Scientist: How can a nanobody grip a site made mostly of nonpolar strand side chains, with lysines at its edges? The target is a peptidase S24/S26A/S26B/S26C domain-containing protein from Alphaproteobacteria, possibly just one domain of it.

Target sequence: MFKIFRVSGTSMQPTLVSGDYVLATSIVNNFLKKNSLVVFFDNTHSYIIKRIKEINKENLFLKSDNLATDSAFCQVPITRNKPIFLVLFIFKKK

Starting nanobody: QVQLVESGGGLAKPGGSLRLSCVATGTIPGRLIMGWYRQAPGKDRELVAEIAIGGITYYADSVKGRFTISRDDAKNAVYLQMSDLKSEDTAVYYCNIKTLKWRGGVLPDDSYWGQGTRVTVSS

This is the structural model for those sequences.
Amino acid sequence: MFKIFRVSGTSMQPTLVSGDYVLATSIVNNFLKKNSLVVFFDNTHSYIIKRIKEINKENLFLKSDNLATDSAFCQVPITRNKPIFLVLFIFKKK
Amino acid sequence: QVQLVESGGGLAKPGGSLRLSCVATGTIPGRLIMGWYRQAPGKDRELVAEIAIGGITYYADSVKGRFTISRDDAKNAVYLQMSDLKSEDTAVYYCNIKTLKWRGGVLPDDSYWGQGTRVTVSS
Repeated sequence: MFKIFRVSGTSMQPTLVSGDYVLATSIVNNFLKKNSLVVFFDNTHSYIIKRIKEINKENLFLKSDNLATDSAFCQVPITRNKPIFLVLFIFKKK
Repeated sequence: QVQLVESGGGLAKPGGSLRLSCVATGTIPGRLIMGWYRQAPGKDRELVAEIAIGGITYYADSVKGRFTISRDDAKNAVYLQMSDLKSEDTAVYYCNIKTLKWRGGVLPDDSYWGQGTRVTVSS
């Protein structure tokens, strides 16, 4: 399935800024790789957008594109059985 | 006001074919995702097929290999070719278009819906 998400917050600056939109797909099986942008639903019932730093058979290791936020080192890997959307297109706010 | 007009529903026998059409009455700029949903009596509405800008398609597992979605951006249209129809395909089929920056307040999370076209598959 496809979804459109509106970006909020600063964690993906400068790649994404608040008010940008992304089109993403749940069709992710063989397409997730290092440096892909992904959206997932977290434990606080929010959609989160991050970049894949590293990937193995069981886990995704994520980072923020904003270096000021990427210094928070204790990011827990995401299990690959979790619902994930792969970002296909970015639409910049003008 | 833009409206979505669906057509092509009706009665079919098992193994038969139908082609659904959905045409917008005006221009919808930024047609990011066009798709078909269906709702059978007593069931929740479910996604059948989608086609994104750029031509990437998605199909529900229950229709893969039997249904084909396509779009014609020049005609503001989306189509669903249904083949090898089964009784479980009986439903009201709804067209849906998701857009960005449409004048008139429609946002990407808001979409246009058709009124539905009934498909009945029976012996």

Colleague: All structures here are computed, and each mutation's effect is inferred from a prediction, not measured. Numbering is sequential along each chain. Initially, the binder's CDR1 residues L32 and I33 cover target I4. In CDR2, E50, A52, I56 and Y58 surround target F2, with E50 hydrogen bonding to its backbone. In CDR3, L100 and P108 meet target Y21.

Scientist: What do I33L, I56G, T57S and D109H do together?

Colleague: The modelled interface deteriorates, with no reliable pose. Binder I33 lay against target F2, K3 and I4, and I56 against F2, while T57 and D109 only grazed the target. Reshaping one side chain and deleting another may uncover F2.

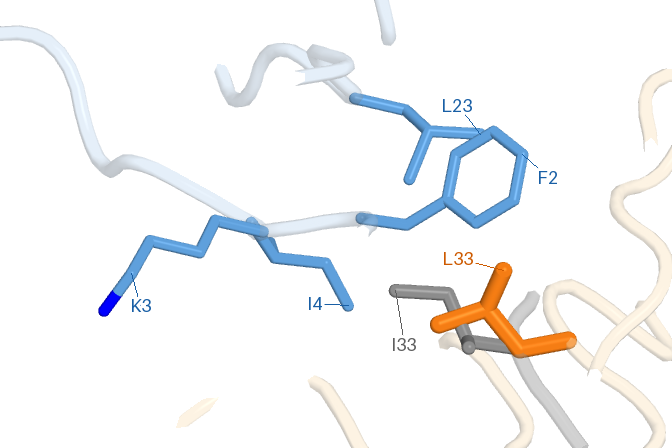
I33L beside target F2, K3, I4 and L23, with the old side chain gray, the new one orange and target residues blue. The close-ups each come from a single predicted structure, whose polar contacts are dashed; the discussion ignores those that don't recur across predictions.

Scientist: And L32I with Y58F?

Colleague: The modelled interface is essentially unchanged, so the starting design stays. Binder I32 keeps target I4 and F91 and adds L23, and L100 picks up I4. F58 covers target M1, F2 and I27 as tyrosine did, suggesting the hydroxyl contributes little.

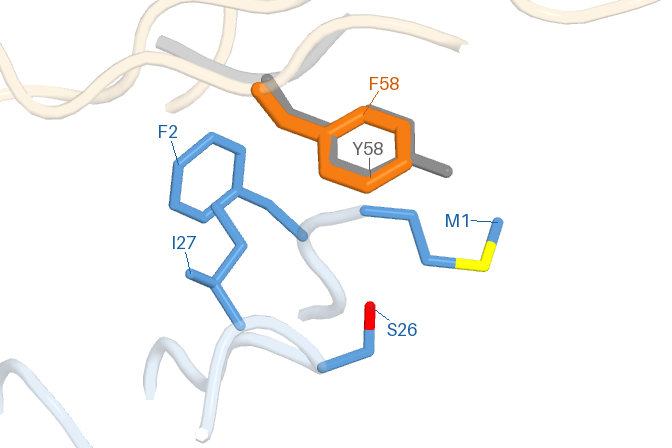
Y58F beside target M1, F2, S26 and I27.

Scientist: How about L32F, A52P, K98Y and P108I?

Colleague: They are predicted to destabilize the complex, and no convincing pose emerges. Binder L32 met target I4 and F91, A52 met F2 and L23, P108 met I4 and Y21, and K98 brushed I4. Added bulk could crowd these spots, though no single mutation can be blamed.

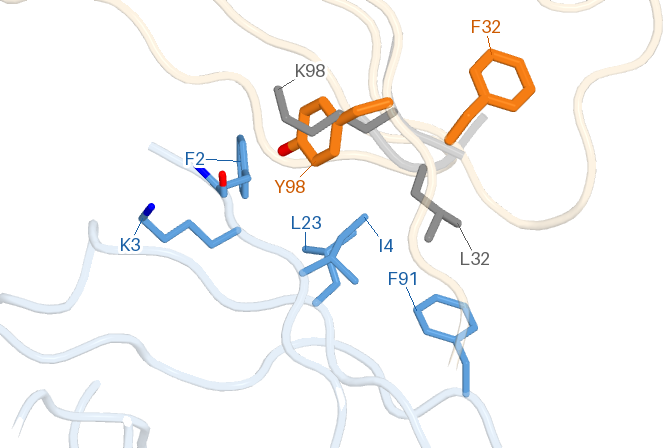
K98Y and L32F near target F2, K3, I4, L23 and F91, with the variant laid onto the earlier pose.

Scientist: What happens with L32V, I56L and W102Y?

Colleague: The modelled interface improves, making this the best design so far. Binder V32 holds target I4 and F91 and adds L23, while L56 keeps F2 and reaches L88. Position 102 in CDR3 has no lasting contact either way. Broader nonpolar coverage may help, but I32 also reached L23 without a gain.

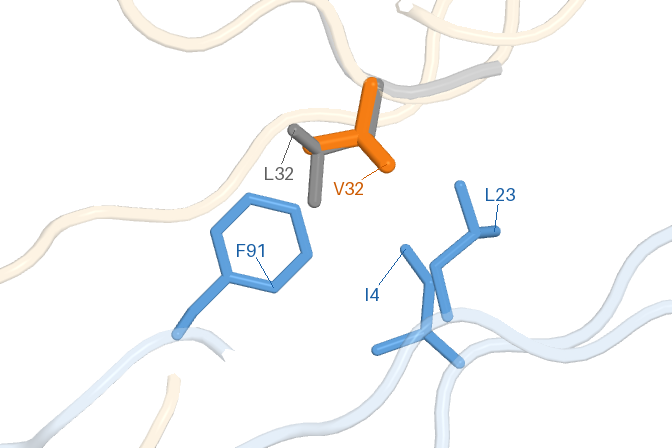
L32V beside target I4, L23 and F91.

Scientist: From there, what about E50K, L100F and Y102W?

Colleague: The modelled interface deteriorates sharply, leaving no dependable pose. Binder E50 accepted a hydrogen bond from the backbone of target F2, which lysine's side chain cannot do. L100 fitted against target I4, Y21 and F91, where a ring may be too large. Y102W merely restores the original residue.

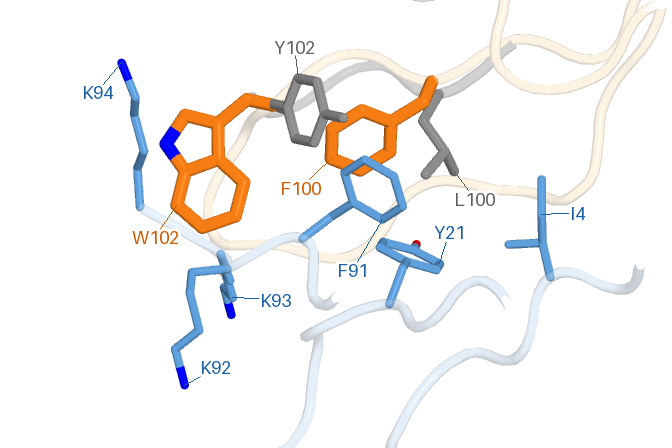
L100F and Y102W near target I4, Y21, F91 and K92 to K94, with the variant laid onto the earlier pose.

Scientist: And L56P, Y58D and L100M?

Colleague: This variant is predicted to destabilize the complex, and its placement is uncertain. It alters binder L56 on target F2 and L88, Y58 on M1, F2 and I27, and L100 on I4, Y21 and F91. Proline restricts the backbone and methionine is more flexible than leucine, but the effects cannot be separated.

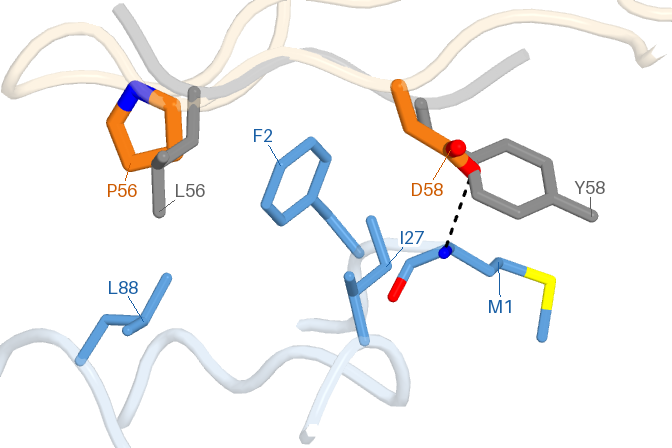
Y58D and L56P beside target M1, F2, I27 and L88.

Scientist: What do I53L, Y58M and L107V give?

Colleague: A large deterioration of the modelled interface, with no trustworthy pose. In CDR2, I53 rested on target F89 and Y58 covered the target's N-terminus. In CDR3, L107 leaned on target Y21 and hydrogen bonded to it through its own backbone. The shorter, beta-branched valine might disturb that arrangement.

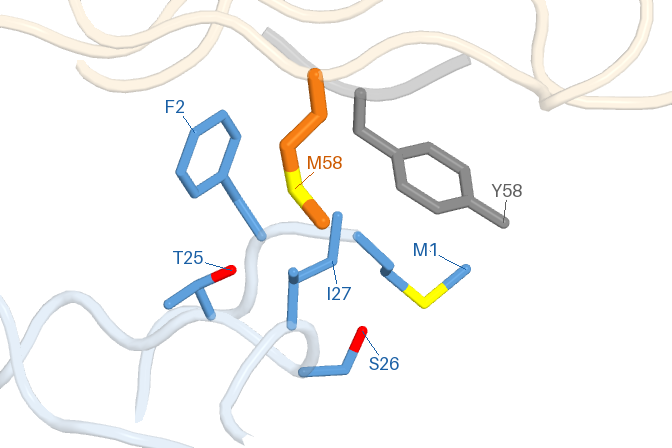
Y58M beside target M1, F2, T25, S26 and I27.

Scientist: Suppose we take A52G, Y58N, Y102R and G104S.

Colleague: That is predicted to destabilize the complex greatly, and the binder finds no clear position. Binder A52 and Y58 both touched target F2, so shrinking them together may leave its ring exposed. Y102 and G104 had no stable contacts to explain any effect.

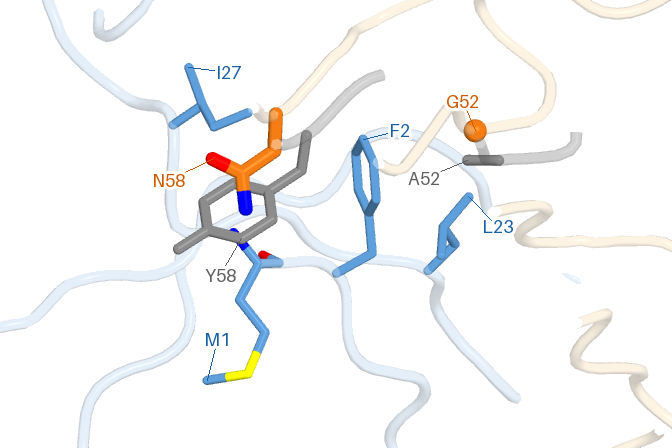
Y58N and A52G beside target M1, F2, L23 and I27.

Scientist: What about I33Y and Y102V?

Colleague: The modelled interface deteriorates severely, without a credible pose. Binder I33 nestled among target F2, I4 and L23, whereas Y102 made no steady contact. The likelier cause is tyrosine's size and polar tip in a space that suits a compact aliphatic group.

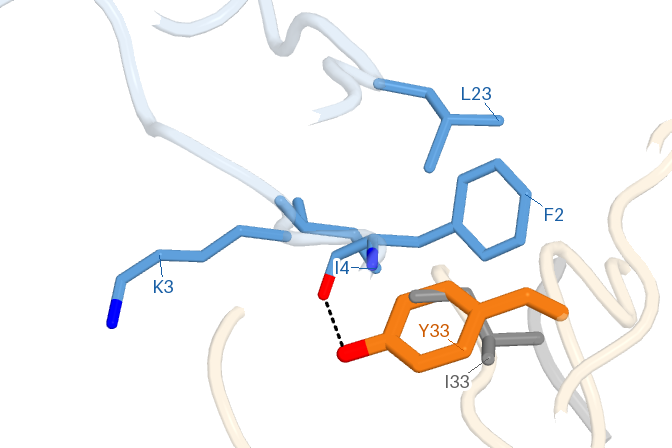
I33Y beside target F2, K3, I4 and L23.

Scientist: And G30R with P108A?

Colleague: The pair is predicted to stabilize the complex and joins the best design so far. Neither position had steady contacts just beforehand. Now R30 in CDR1 grazes target F91, and A108 grazes Y21. More happens nearby: binder Y102 meets target K94, L107 meets F91, and D109 hydrogen bonds to Y21. Removing proline may let CDR3 settle differently, though arginine could contribute too.

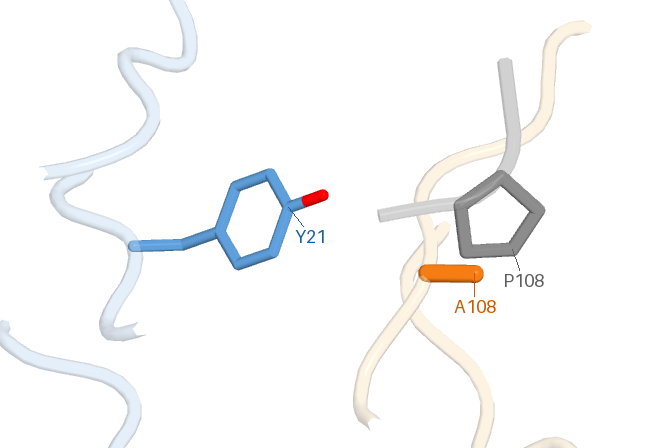
P108A beside target Y21, with the old binder laid onto the new pose.

Scientist: How do V32L, I33L, I53D and Y102F fare?

Colleague: The modelled interface deteriorates. Binder position 32 loses target L23, position 33 loses K3, and L56 leaves L88, although D109 gains a backbone hydrogen bond to Y21. D53 scarcely reaches target F89, a poor partner for a charge. F102, lacking the hydroxyl, drops the hydrogen bond to target K92's backbone and the contact with K94, only brushing K93. Any of these losses could matter.

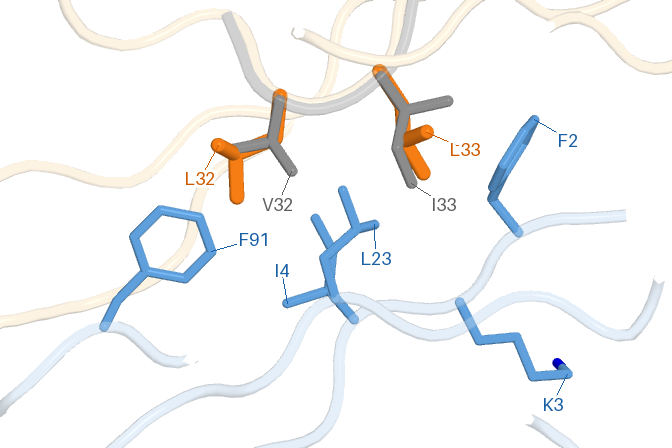
I33L and V32L beside target F2, K3, I4, L23 and F91.

Scientist: What does K98Q do alone?

Colleague: It improves the modelled interface and is carried forward. Either side chain in CDR3 only skims target I4. Binder D109 gains a backbone hydrogen bond to target Y21 and L56 leaves L88, but both also happened in the previous variant, so contacts do not explain the gain. Removing a positive charge might suit this lysine-rich target.

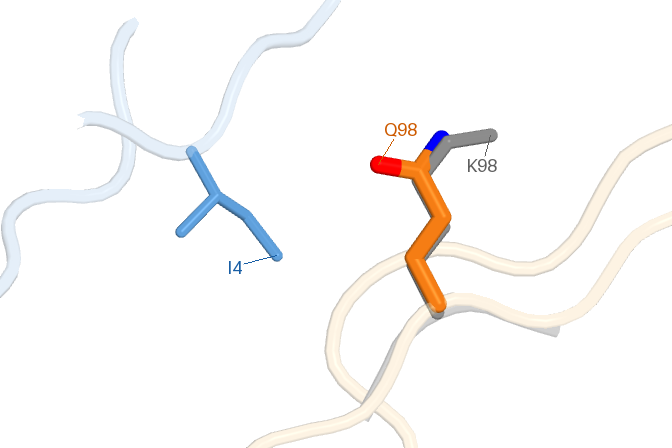
K98Q beside target I4.

Scientist: And L56I, L100P and D109G?

Colleague: They are predicted to destabilize the complex substantially, and the pose moves. Binder P100 keeps target Y21 but loses F91. G109 gives up aspartate's packing and hydrogen bonds with Y21, barely reaching I4, and L107 leaves both Y21 and F91. CDR3 seems to lose its seat, which new contacts from I56 to target L88 and V106 to target Y47 do not offset.

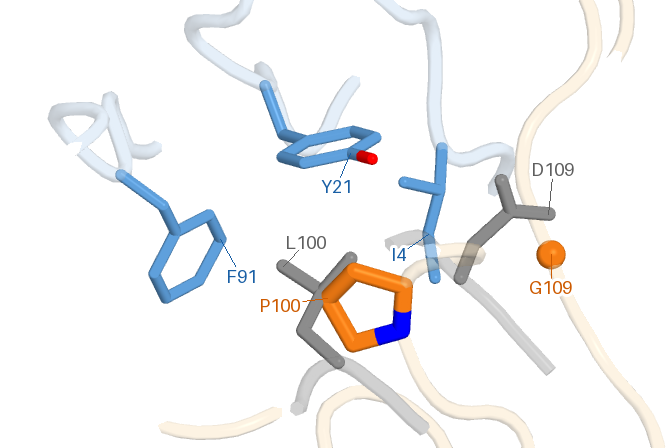
L100P and D109G beside target I4, Y21 and F91.

Scientist: What comes of I33R, I53M, Y58W and D109E?

Colleague: The modelled interface deteriorates heavily, and no pose is well defined. Arginine puts a charge where binder I33 met target F2, K3, I4 and L23, a plausible cause. The others add length or bulk where I53 skimmed target L23, F89 and F91, Y58 covered the N-terminus, and D109 held Y21.

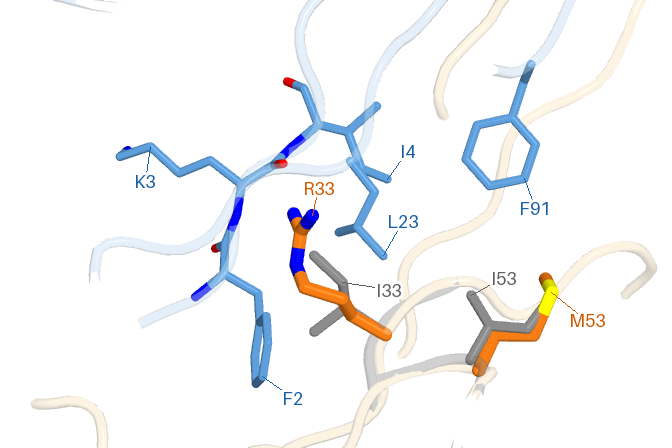
I33R and I53M near target F2, K3, I4, L23 and F91, with the variant laid onto the earlier pose.

Scientist: What about R30F, L100Y, L107V and A108V?

Colleague: Strong destabilization of the complex is predicted, with the pose unresolved. Binder R30, L100 and L107 all touched target F91. The two leucines also met Y21, which A108 grazed, and L107 reached K93. Enlarging one leucine and shortening the other may spoil the fit against those rings.

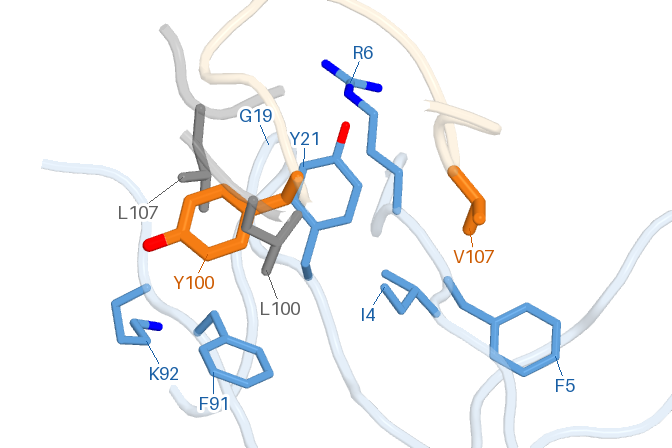
L107V and L100Y near target I4, F5, R6, G19, Y21, F91 and K92, with the variant laid onto the earlier pose.

Scientist: And L56K, T57I and D109S?

Colleague: Here the modelled interface deteriorates markedly, with no settled pose. Lysine brings a charge where binder L56 lay on target F2, and serine offers less surface to target Y21 than D109 did. T57 only brushed target F2 and I27. Both ends of the interface may suffer.

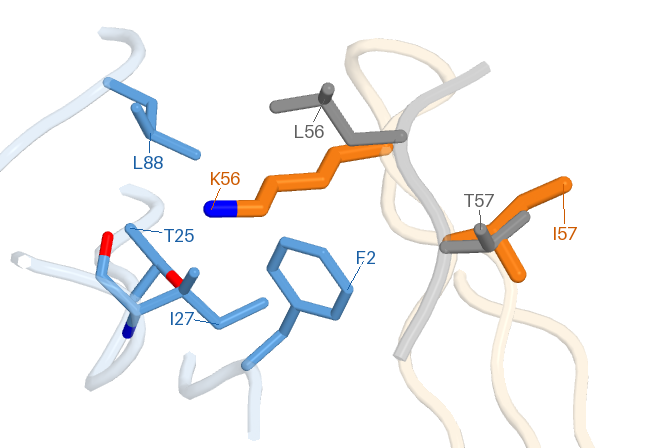
L56K and T57I near target F2, T25, I27 and L88, with the variant laid onto the earlier pose.

Scientist: What do I53L, Y58D, K101A and D109P do?

Colleague: Together they are predicted to stabilize the complex, and they are kept. Binder L53 sits against target F89 and F91, which isoleucine only skimmed. D58 gives up packing on target M1 and F2 but keeps I27 and hydrogen bonds to M1's backbone. P109 retains packing on target Y21 without aspartate's hydrogen bonds, perhaps stiffening the loop. K101A removes a positive charge that had no steady contact. I53L and Y58D each appeared in losing variants, so their companions or the background apparently matter.

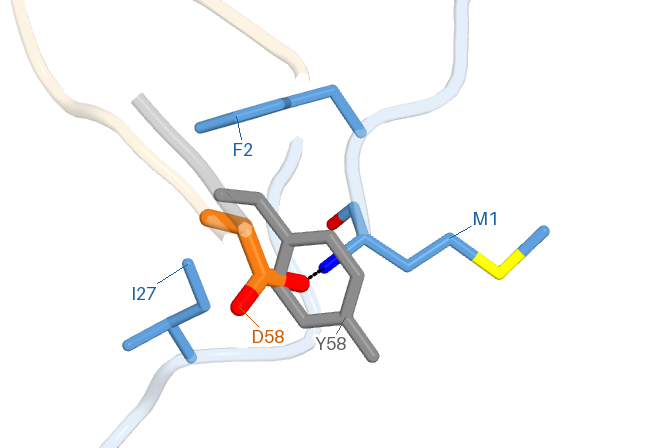
Y58D beside target M1, F2 and I27.

Scientist: Which design is best overall?

Colleague: That one. Its modelled interface improves greatly on the start, though the prediction is only moderately confident. It carries G30R, L32V, I53L, I56L, Y58D, K98Q, K101A, W102Y, P108A and D109P.

Final sequence: QVQLVESGGGLAKPGGSLRLSCVATGTIPRRVIMGWYRQAPGKDRELVAEIALGGLTDYADSVKGRFTISRDDAKNAVYLQMSDLKSEDTAVYYCNIQTLAYRGGVLAPDSYWGQGTRVTVSS

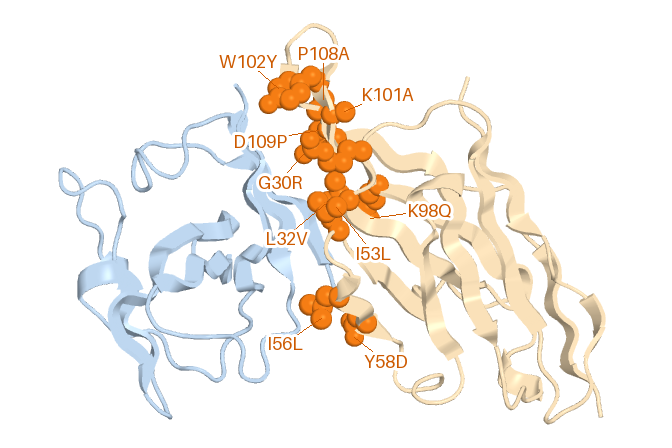
The final complex, with the target pale blue, the binder pale orange and side chains that differ from the start as orange spheres.

Scientist: So what does this target want from a binder?

Colleague: The predictions favor compact aliphatic side chains on its nonpolar strands. Binder V32 and I33 cover target I4 and L23, while I33, A52 and L56 surround F2, and L53 meets F89 and F91. L100 and L107 span target Y21 and F91, supported by P109 on Y21 and R30 on F91. Polar groups suit the exposed backbone at the edges: binder E50 at target F2, D58 at M1, and Y102 at K92 and K93. Glutamine is favored over lysine at binder position 98.

The predictions disfavor variants with rings at binder positions 32, 33 or 100, positive charges at 33, 50 or 56, glycine at 52 or 56, or valine at 107. Those mutations all came in groups, so each warning is tentative.